Nanobody design against the predicted RNA binding protein YcfA

This site on YcfA, a HicA-like protein from Bacillota, is a patchwork of acidic and basic side chains spread mainly over helices and loops, with little nonpolar surface between them. Covering such a surface means pulling water away from charged groups, a cost that a binder must repay through close fit and suitable polar partners.

Target sequence: MAGVDKIVDKMKRQPNNISFPEAKKVLEKYGYEEKRSKGSHHIFKNPDTKDRMPLPRQSPLKPYLVRDVLKRIGEE

Starting nanobody (VHH): EVQLVESGGGVVQPGGSLRLSCAASGFTFSYFRMSWVRQAPGKGPEWVSSIRVLSGTAYYADSVKGRFTISRDNSKNTLYLQMNSLRPEDTALYYCAREVYGGRYIIDKSSQGTLVTVSS

In silico complex, binder last:
Amino acid sequence: MAGVDKIVDKMKRQPNNISFPEAKKVLEKYGYEEKRSKGSHHIFKNPDTKDRMPLPRQSPLKPYLVRDVLKRIGEE
Amino acid sequence: EVQLVESGGGVVQPGGSLRLSCAASGFTFSYFRMSWVRQAPGKGPEWVSSIRVLSGTAYYADSVKGRFTISRDNSKNTLYLQMNSLRPEDTALYYCAREVYGGRYIIDKSSQGTLVTVSS
């Protein structure tokens, strides 16, 4: 919990400095499950809402992807 | 099964106050942005207020700003709306809702509603 809160704050302050593992940790804390782990293409799915977020395995992530994570967890 | 059950509605005179509660079950409440929506007789739904998950940042429609306060208690899975300085135009069916994002924020689950009547 505390670690995810810090990453979320970092996403808001430094959207150009977020790694794939950081975004993955946030999505998983908020109920998303990684459904495709082959190669560079990763799909995170929320089994409750059925929402899907594709997240490329790159670090740092492009800022628009970071903002999309924030929206999906209700923080933007 | 996702359930949202609200309470606290009733009849109150202008200038009065009410506190609405919304009990959530069947999902992880702390994962979702939540809102209150109202529907006045003969009108469509009107967004009233939303509250973020972590920060607790609250947003309000201009018509209720300064009079209504949204809050949440994640340990009790409960959403609240404190309504002060009530006016006859606040008369409506009030319901709570779970918001999700899929390109924009939308409501995917909502309660049945509790009636608030403001009249002298």
């Amino acid at each position: 919990m505390a670690g995810v809160d810090k990453i979320v704050d970092k996403m808001k302050r430094q959207p150009n400095n977020i790694s794939f593992p950081e975004a993955k940790k946030v999505l998983e804390k908020y109920g998303y499950e990684e459904k495709r782990s082959k190669g560079s293409h990763h799909i995170f799915k929320n089994p409750d809402t059925k929402d899907r977020m594709p997240l490329p395995r790159q670090s740092p992530l492009k800022p628009y992807l970071v903002r999309d994570v924030l929206k999906r967890i209700g923080e933007e | 099964e996702v359930q949202l059950v609200e309470s606290g509605g009733g009849v109150v005179q202008p200038g009065g106050s009410l506190r609405l509660s919304c009990a959530a079950s069947g999902f992880t409440f702390s994962y979702f942005r939540m809102s209150w929506v109202r529907q006045a007789p003969g009108k469509g739904p009107e967004w009233v207020s939303s509250i973020r998950v972590l920060s607790g940042t609250a947003y309000y429609a201009d018509s209720v700003k300064g009079r209504f306060t949204i809050s949440r208690d994640n340990s009790k899975n409960t959403l609240y709306l404190q309504m002060n300085s009530l006016r006859p135009e606040d008369t409506a069916l009030y319901y709570c809702a779970r918001e999700v994002y899929g390109g924009r924020y939308i409501i995917d689950k909502s309660s049945q509603g509790t009636l608030v009547t403001v009249s002298s």

All structures and binding effects here are computed estimates that await experimental testing. Numbering runs sequentially along each chain rather than by an antibody scheme. Replacements fall in the nanobody's binding loops, CDR1 to CDR3. Each design is made from the current lead and compared with it, beginning with the starting nanobody, which has no reliably predicted position on the target.

Design 1. The replacements are F to T at position 32 in CDR1 and Y to W at position 101 in CDR3. Computed binding is essentially unchanged, and neither is kept. One aromatic side chain is removed and another enlarged, but the placement is uncertain before and after, leaving no dependable contacts to compare.

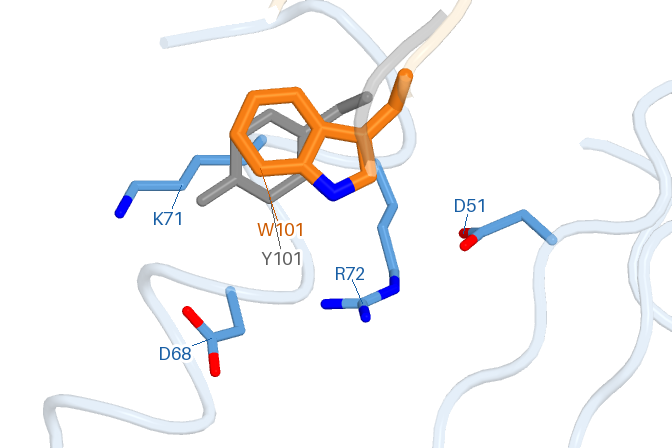
Y to W at position 101 near target D51, K71 and R72, with the old side chain gray, the new one orange and target residues blue. Throughout, dashed lines are the polar contacts of just the one model drawn; the description keeps to bonds found in a majority of the models.

Design 2. With R to W at position 33 in CDR1 and Y to G at position 105 in CDR3, computed binding goes down. The first trades charge for bulk and the second removes a ring, but the complex is too uncertain to explain the loss.

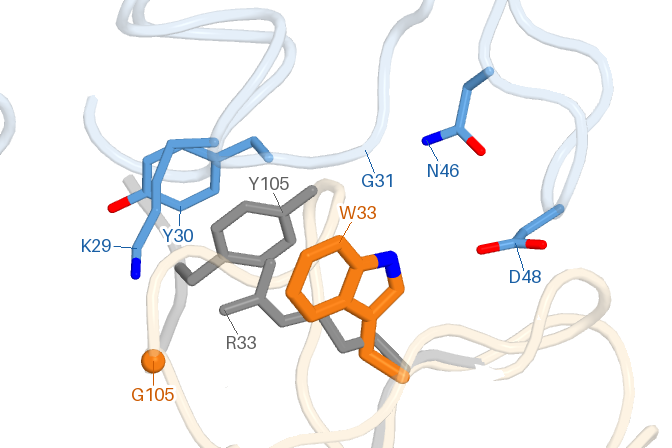
R to W at position 33 and Y to G at position 105 near target Y30 and D48, with the old binder overlaid on the new pose.

Design 3. R to G at position 33 comes with L to F at position 54 in CDR2, and computed binding goes down. Glycine may loosen its loop and phenylalanine needs more room, though no trustworthy contacts support either explanation.

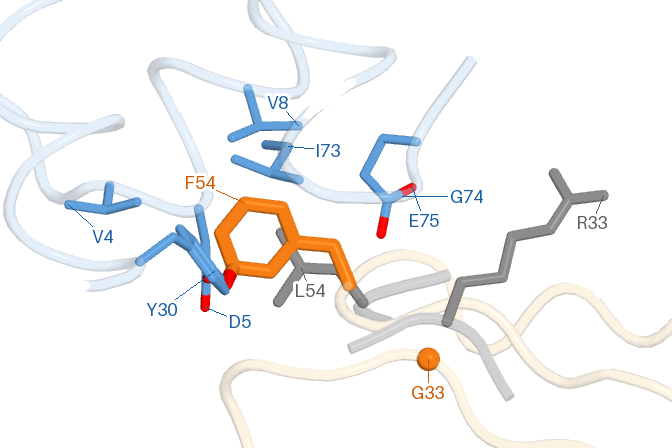
R to G at position 33 and L to F at position 54 near target V8, Y30 and E75.

Design 4. After Y to E at position 31 in CDR1 and R to N at position 52 in CDR2, computed binding goes down. Both make the nanobody more negative, but its placement remains unresolved and the cause is unclear. The starting sequence is still the current lead.

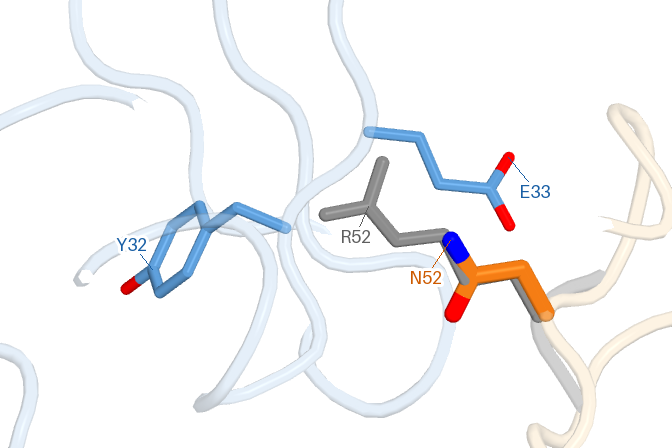
R to N at position 52 near target Y32 and E33, with the old binder overlaid on the new pose.

Design 5. The replacements are S to N at position 55 in CDR2 and Y to Q at position 105. Computed binding goes up, and a defined interface appears. Binder N55 hydrogen bonds to target D5, while binder Q105 hydrogen bonds to the backbone of target K71 and rests against target G74. Neutral amides plausibly suit this polar surface, although their separate contributions are unknown. This becomes the current lead.

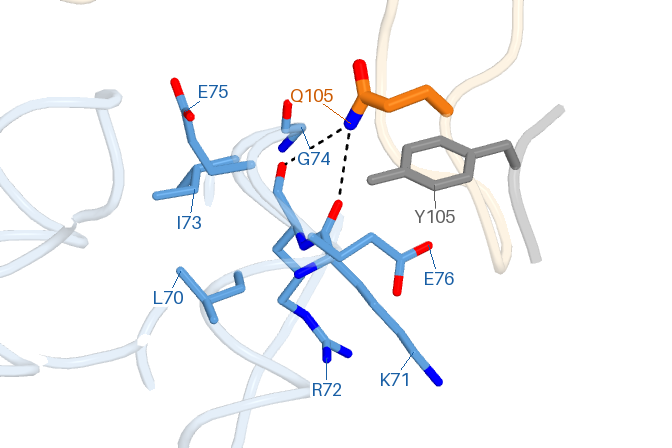
Y to Q at position 105 near target K71, R72 and G74.

Design 6. With F to I at position 27 in CDR1 and R to K at position 98 at the base of CDR3, computed binding goes down sharply. In the current lead, binder F27 grazes target D48 and binder R98 forms a salt bridge with it. The variant cannot be placed reliably. Lysine keeps the charge, so arginine's reach and forked tip may matter, or the lost ring may support CDR1.

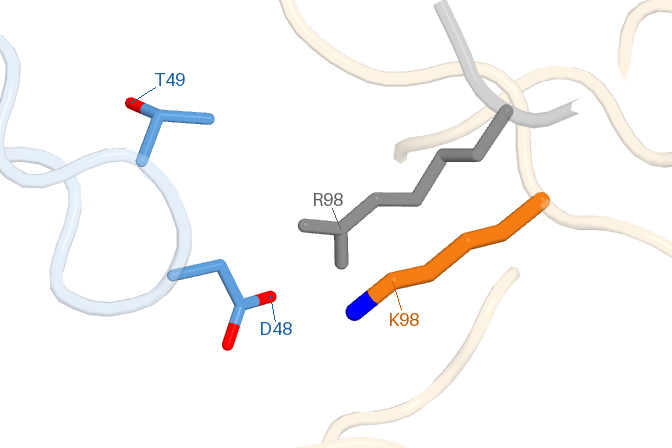
R to K at position 98 near target D48 and T49.

Design 7. F to H at position 27 is paired with F to T at position 32, and computed binding goes down steeply. Binder F32 lies against target D48 and T49 in the current lead, on the loop that binder F27 brushes. Smaller, more polar side chains may fill this space poorly, and the predicted docking becomes uncertain.

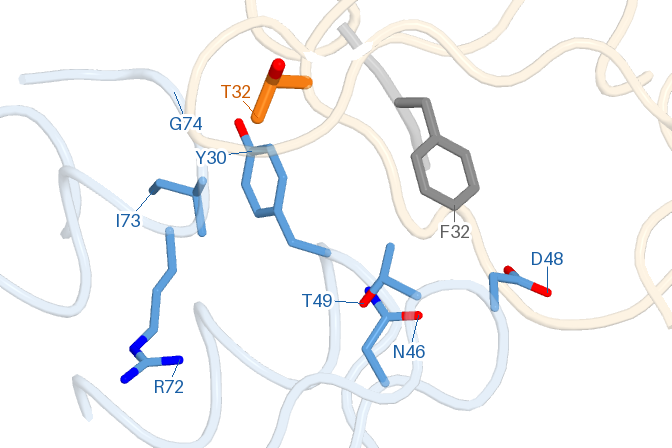
F to T at position 32 near target D48 and T49.

Design 8. After L to Y at position 54 and R to E at position 98, computed binding goes far down, with no settled complex. Binder L54 in the current lead nestles among target V4, D5, V8 and Y30, where tyrosine may be too large. Binder E98 would face target D48 with a like charge in place of the salt bridge.

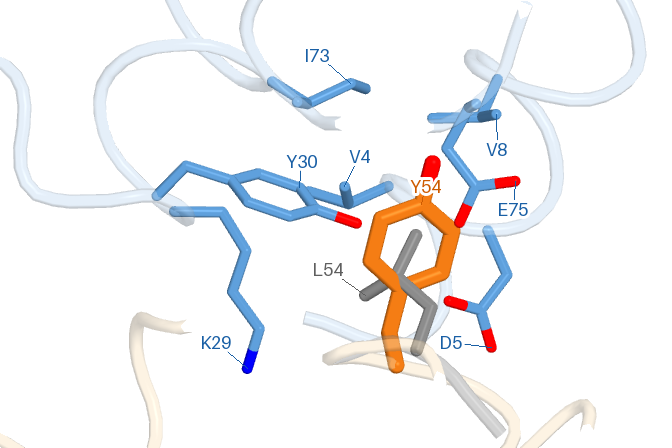
L to Y at position 54 near target V4, D5, V8 and Y30, with the variant overlaid on the earlier pose.

Design 9. The replacements are Y to E at position 101 and Q to N at position 105. Computed binding goes down heavily and the interface loses definition. The original binder Y101 leans on target D51, K71 and R72. Glutamate might attract the basic pair, but it gives up the broad ring and could repel the aspartate. Asparagine may be too short to reach the target K71 backbone as glutamine does.

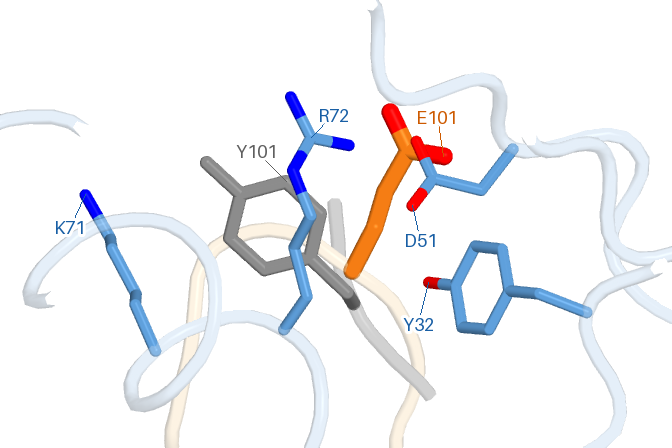
Y to E at position 101 near target D51, K71 and R72.

Design 10. Y to D at position 31 comes with V to P at position 53 in CDR2, and computed binding goes down sharply. In the current lead, binder Y31 covers target K29, Y30 and G31, and binder V53 meets target Y30. The variant has no dependable placement. A short, charged aspartate probably substitutes poorly for the ring, though proline's share is not separated.

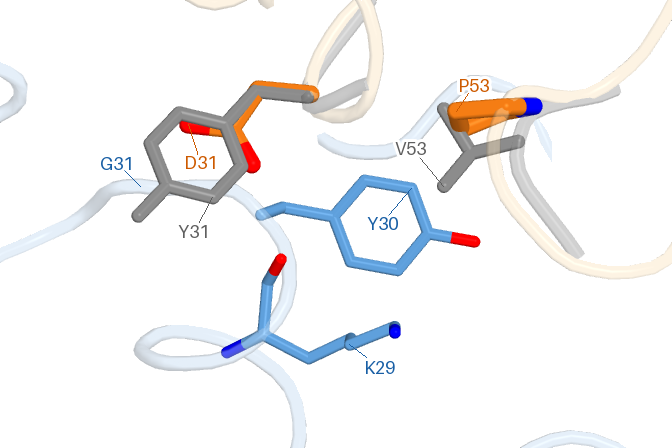
Y to D at position 31 and V to P at position 53 near target K29, Y30 and G31, with the variant overlaid on the earlier pose.

Design 11. With Y to H at position 31 and L to Y at position 54, computed binding goes far down. Both original side chains touch target Y30, and shrinking one while enlarging the other may spoil the fit around it. No clear binding arrangement survives, and design 5 remains the current lead.

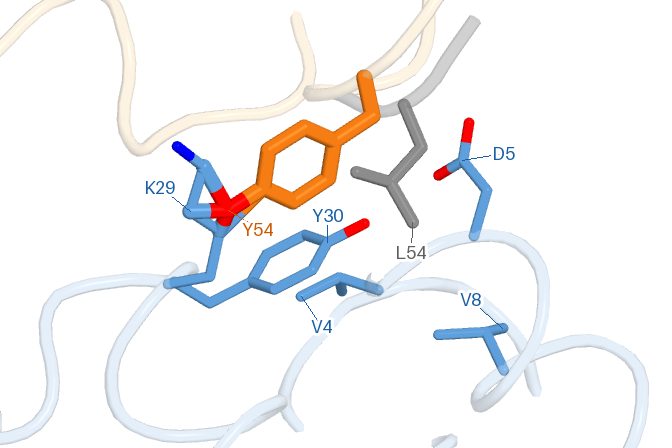
L to Y at position 54 near target D5, V8 and Y30.

Design 12. The replacements are V to P at position 53 and N to S at position 55. Computed binding goes up, and both are carried forward. Binder position 53 leaves target Y30 for target G74 and E75. Binder position 55 gives up target D5 and hydrogen bonds to target E75 through both backbone and side chain. Binder R52 trades its salt bridge with target E75 for a hydrogen bond to that residue's backbone and contact with target E76. Elsewhere, binder Y31 gains a hydrogen bond to the target K29 backbone, binder R33 loses one to the target G74 backbone, and binder F32 leaves target D48. Together, the replacements seem to seat CDR2 against the target's C-terminal tail.

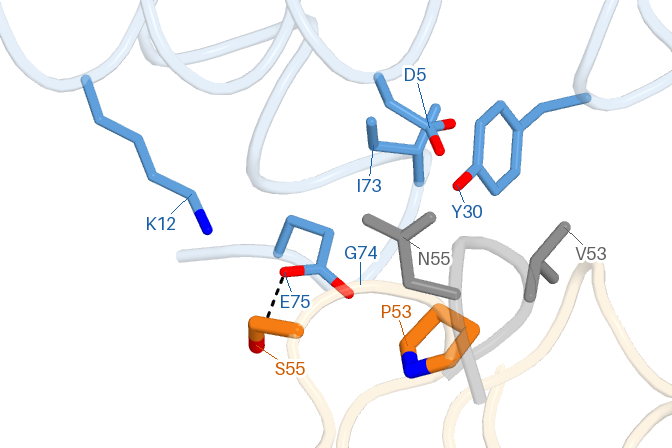
V to P at position 53 and N to S at position 55 near target D5, Y30, G74 and E75.

Design 13. After P to V at position 53 and G to T at position 102 in CDR3, computed binding goes down. Binder V53 still touches target G74, and its backbone hydrogen bonds to target G74 and E75. Binder T102 reaches target D51, where glycine has no steady partner, while binder Q105 loses its bond to target K71. The new hydrogen bonds bring no net benefit, perhaps because proline's rigidity is worth more.

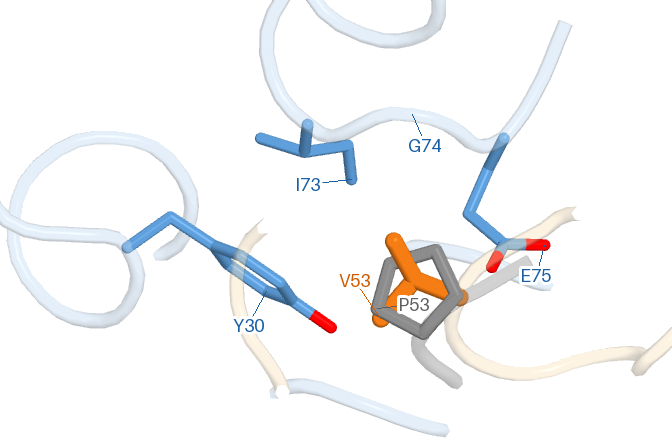
P to V at position 53 near target G74 and E75.

Design 14. R to N at position 33 is paired with R to Y at position 52, and computed binding goes down steeply, leaving the docking unresolved. In the current lead, binder R33 only skims target G74 and E76, whereas binder R52 lies along target E75 and E76 and bonds to the former's backbone. Arginine's fit to this acidic tail may outweigh its unfavorable closeness to target K12.

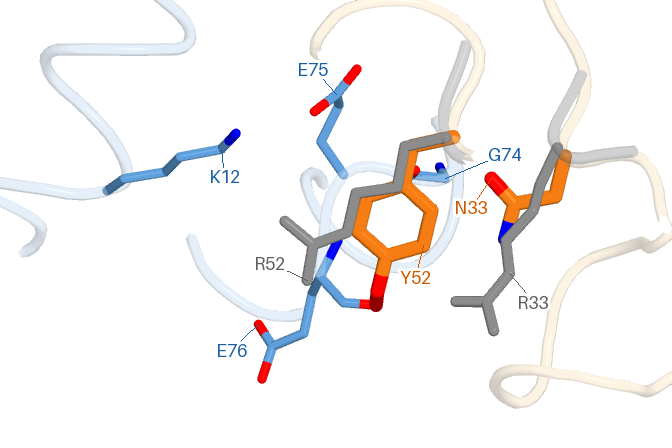
R to N at position 33 and R to Y at position 52 near target K12, E75 and E76.

Design 15. With Y to F at position 31 and L to I at position 54, computed binding goes down. Binder F31 still covers target K29 through G31 but lacks the hydroxyl that bonds to their backbone. Binder I54 keeps target V8 and E75 while exchanging target D5 for Y30. Either the lost bond or isoleucine's branching near the backbone could be responsible.

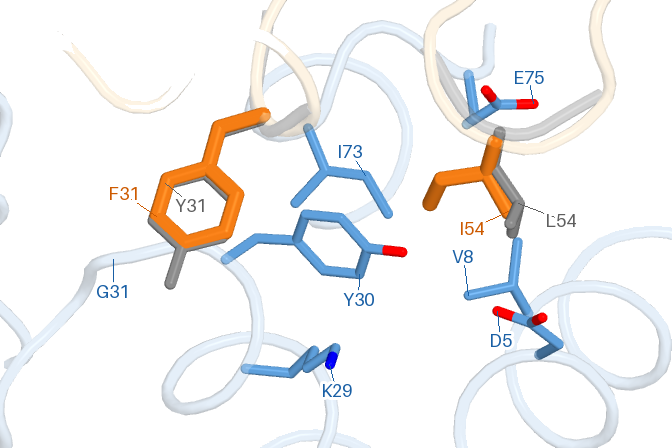
Y to F at position 31 and L to I at position 54 near target V8, K29, Y30 and E75.

Design 16. The replacements are Y to V at position 31 and V to R at position 100 in CDR3. Computed binding goes far down, and the nanobody's placement becomes doubtful. Valine probably cannot span target K29 through G31 as the ring does. Arginine brings bulk and charge to the spot where binder V100 sits against target T49.

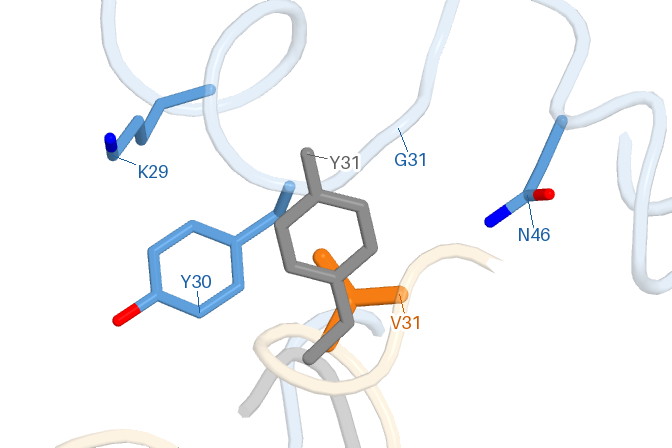
Y to V at position 31 near target K29, Y30 and G31.

Design 17. With Y to F at position 31 and G to T at position 102, computed binding goes up sharply, making this the current lead. Binder F31 stays against target K29 through G31 without tyrosine's hydrogen bond, binder T102 adds contact with target D51, and binder Q105 loses its bond to target K71. Added packing may outweigh the lost bonds, but the contacts hardly explain so large a gain. Each replacement also appears in a losing pair, in designs 13 and 15, so context seems to matter and neither earns sole credit.

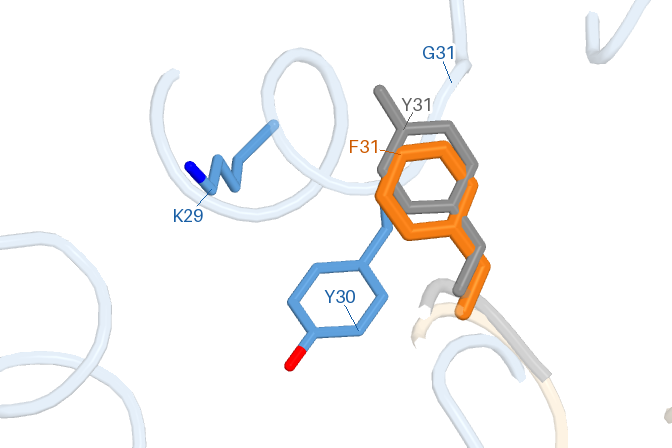
Y to F at position 31 near target K29, Y30 and G31.

Design 18. F to W at position 31 comes with L to I at position 54, and computed binding goes down. Binder W31 hydrogen bonds to the target K29 backbone but lies against only target Y30 and G31. Binder I54 exchanges target D5 and V8 for Y30, and binder P53 loses contact with target E75. Isoleucine again accompanies a decline, suggesting that leucine's shape fits better.

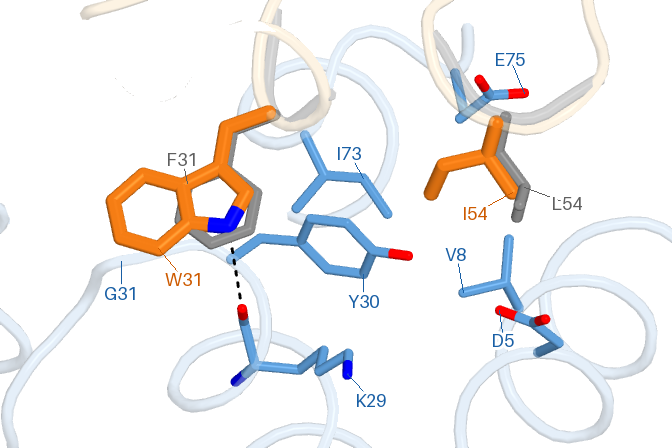
F to W at position 31 and L to I at position 54 near target V8, K29, Y30 and E75.

Design 19. After F to Y at position 31 and G to S at position 103 in CDR3, computed binding goes down. Binder Y31 regains its bond to the target K29 backbone. Binder S103 loses glycine's faint contact with target R72, which now hydrogen bonds to the binder T102 backbone. These contacts do not explain the decline, though burying a hydroxyl or restricting the loop could carry a cost.

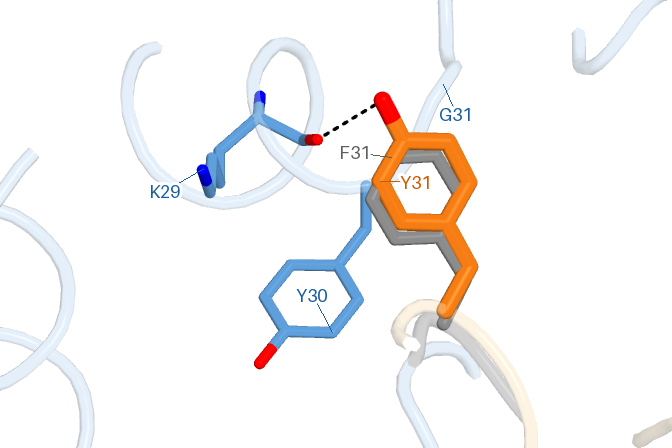
F to Y at position 31 near target K29, Y30 and G31.

Design 17 is the best overall, with a confidently predicted interface and computed binding far above the start. It carries Y to F at position 31, V to P at position 53, G to T at position 102 and Y to Q at position 105.

Final sequence: EVQLVESGGGVVQPGGSLRLSCAASGFTFSFFRMSWVRQAPGKGPEWVSSIRPLSGTAYYADSVKGRFTISRDNSKNTLYLQMNSLRPEDTALYYCAREVYTGRQIIDKSSQGTLVTVSS

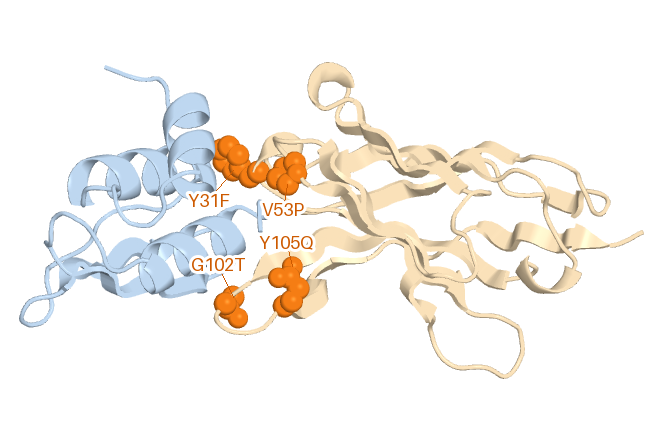
The final complex, with the target pale blue, the binder pale orange and side chains that differ from the start as orange spheres.

The predictions favor a CDR2 that holds the target's tail around E75, using arginine at binder position 52, rigid proline at 53, leucine at 54 that also reaches target D5 and V8, and a small hydrogen-bonding serine at 55. In CDR1 they favor phenylalanine at 31 over target K29 through G31, and another at 32 against target T49. In CDR3 they favor arginine at 98 paired with target D48, compact valine at 100 beside target T49, tyrosine at 101 along target K71 and R72, and threonine at 102 against target D51.

Since all replacements come in pairs, these individual preferences are inferences. The predictions argue against small or acidic side chains at binder position 31, aromatic residues or isoleucine at 54, acids at 98 or 101, and removing the arginine at 52 or 98. Extra hydrogen bonds alone are a poor guide to computed binding at this site.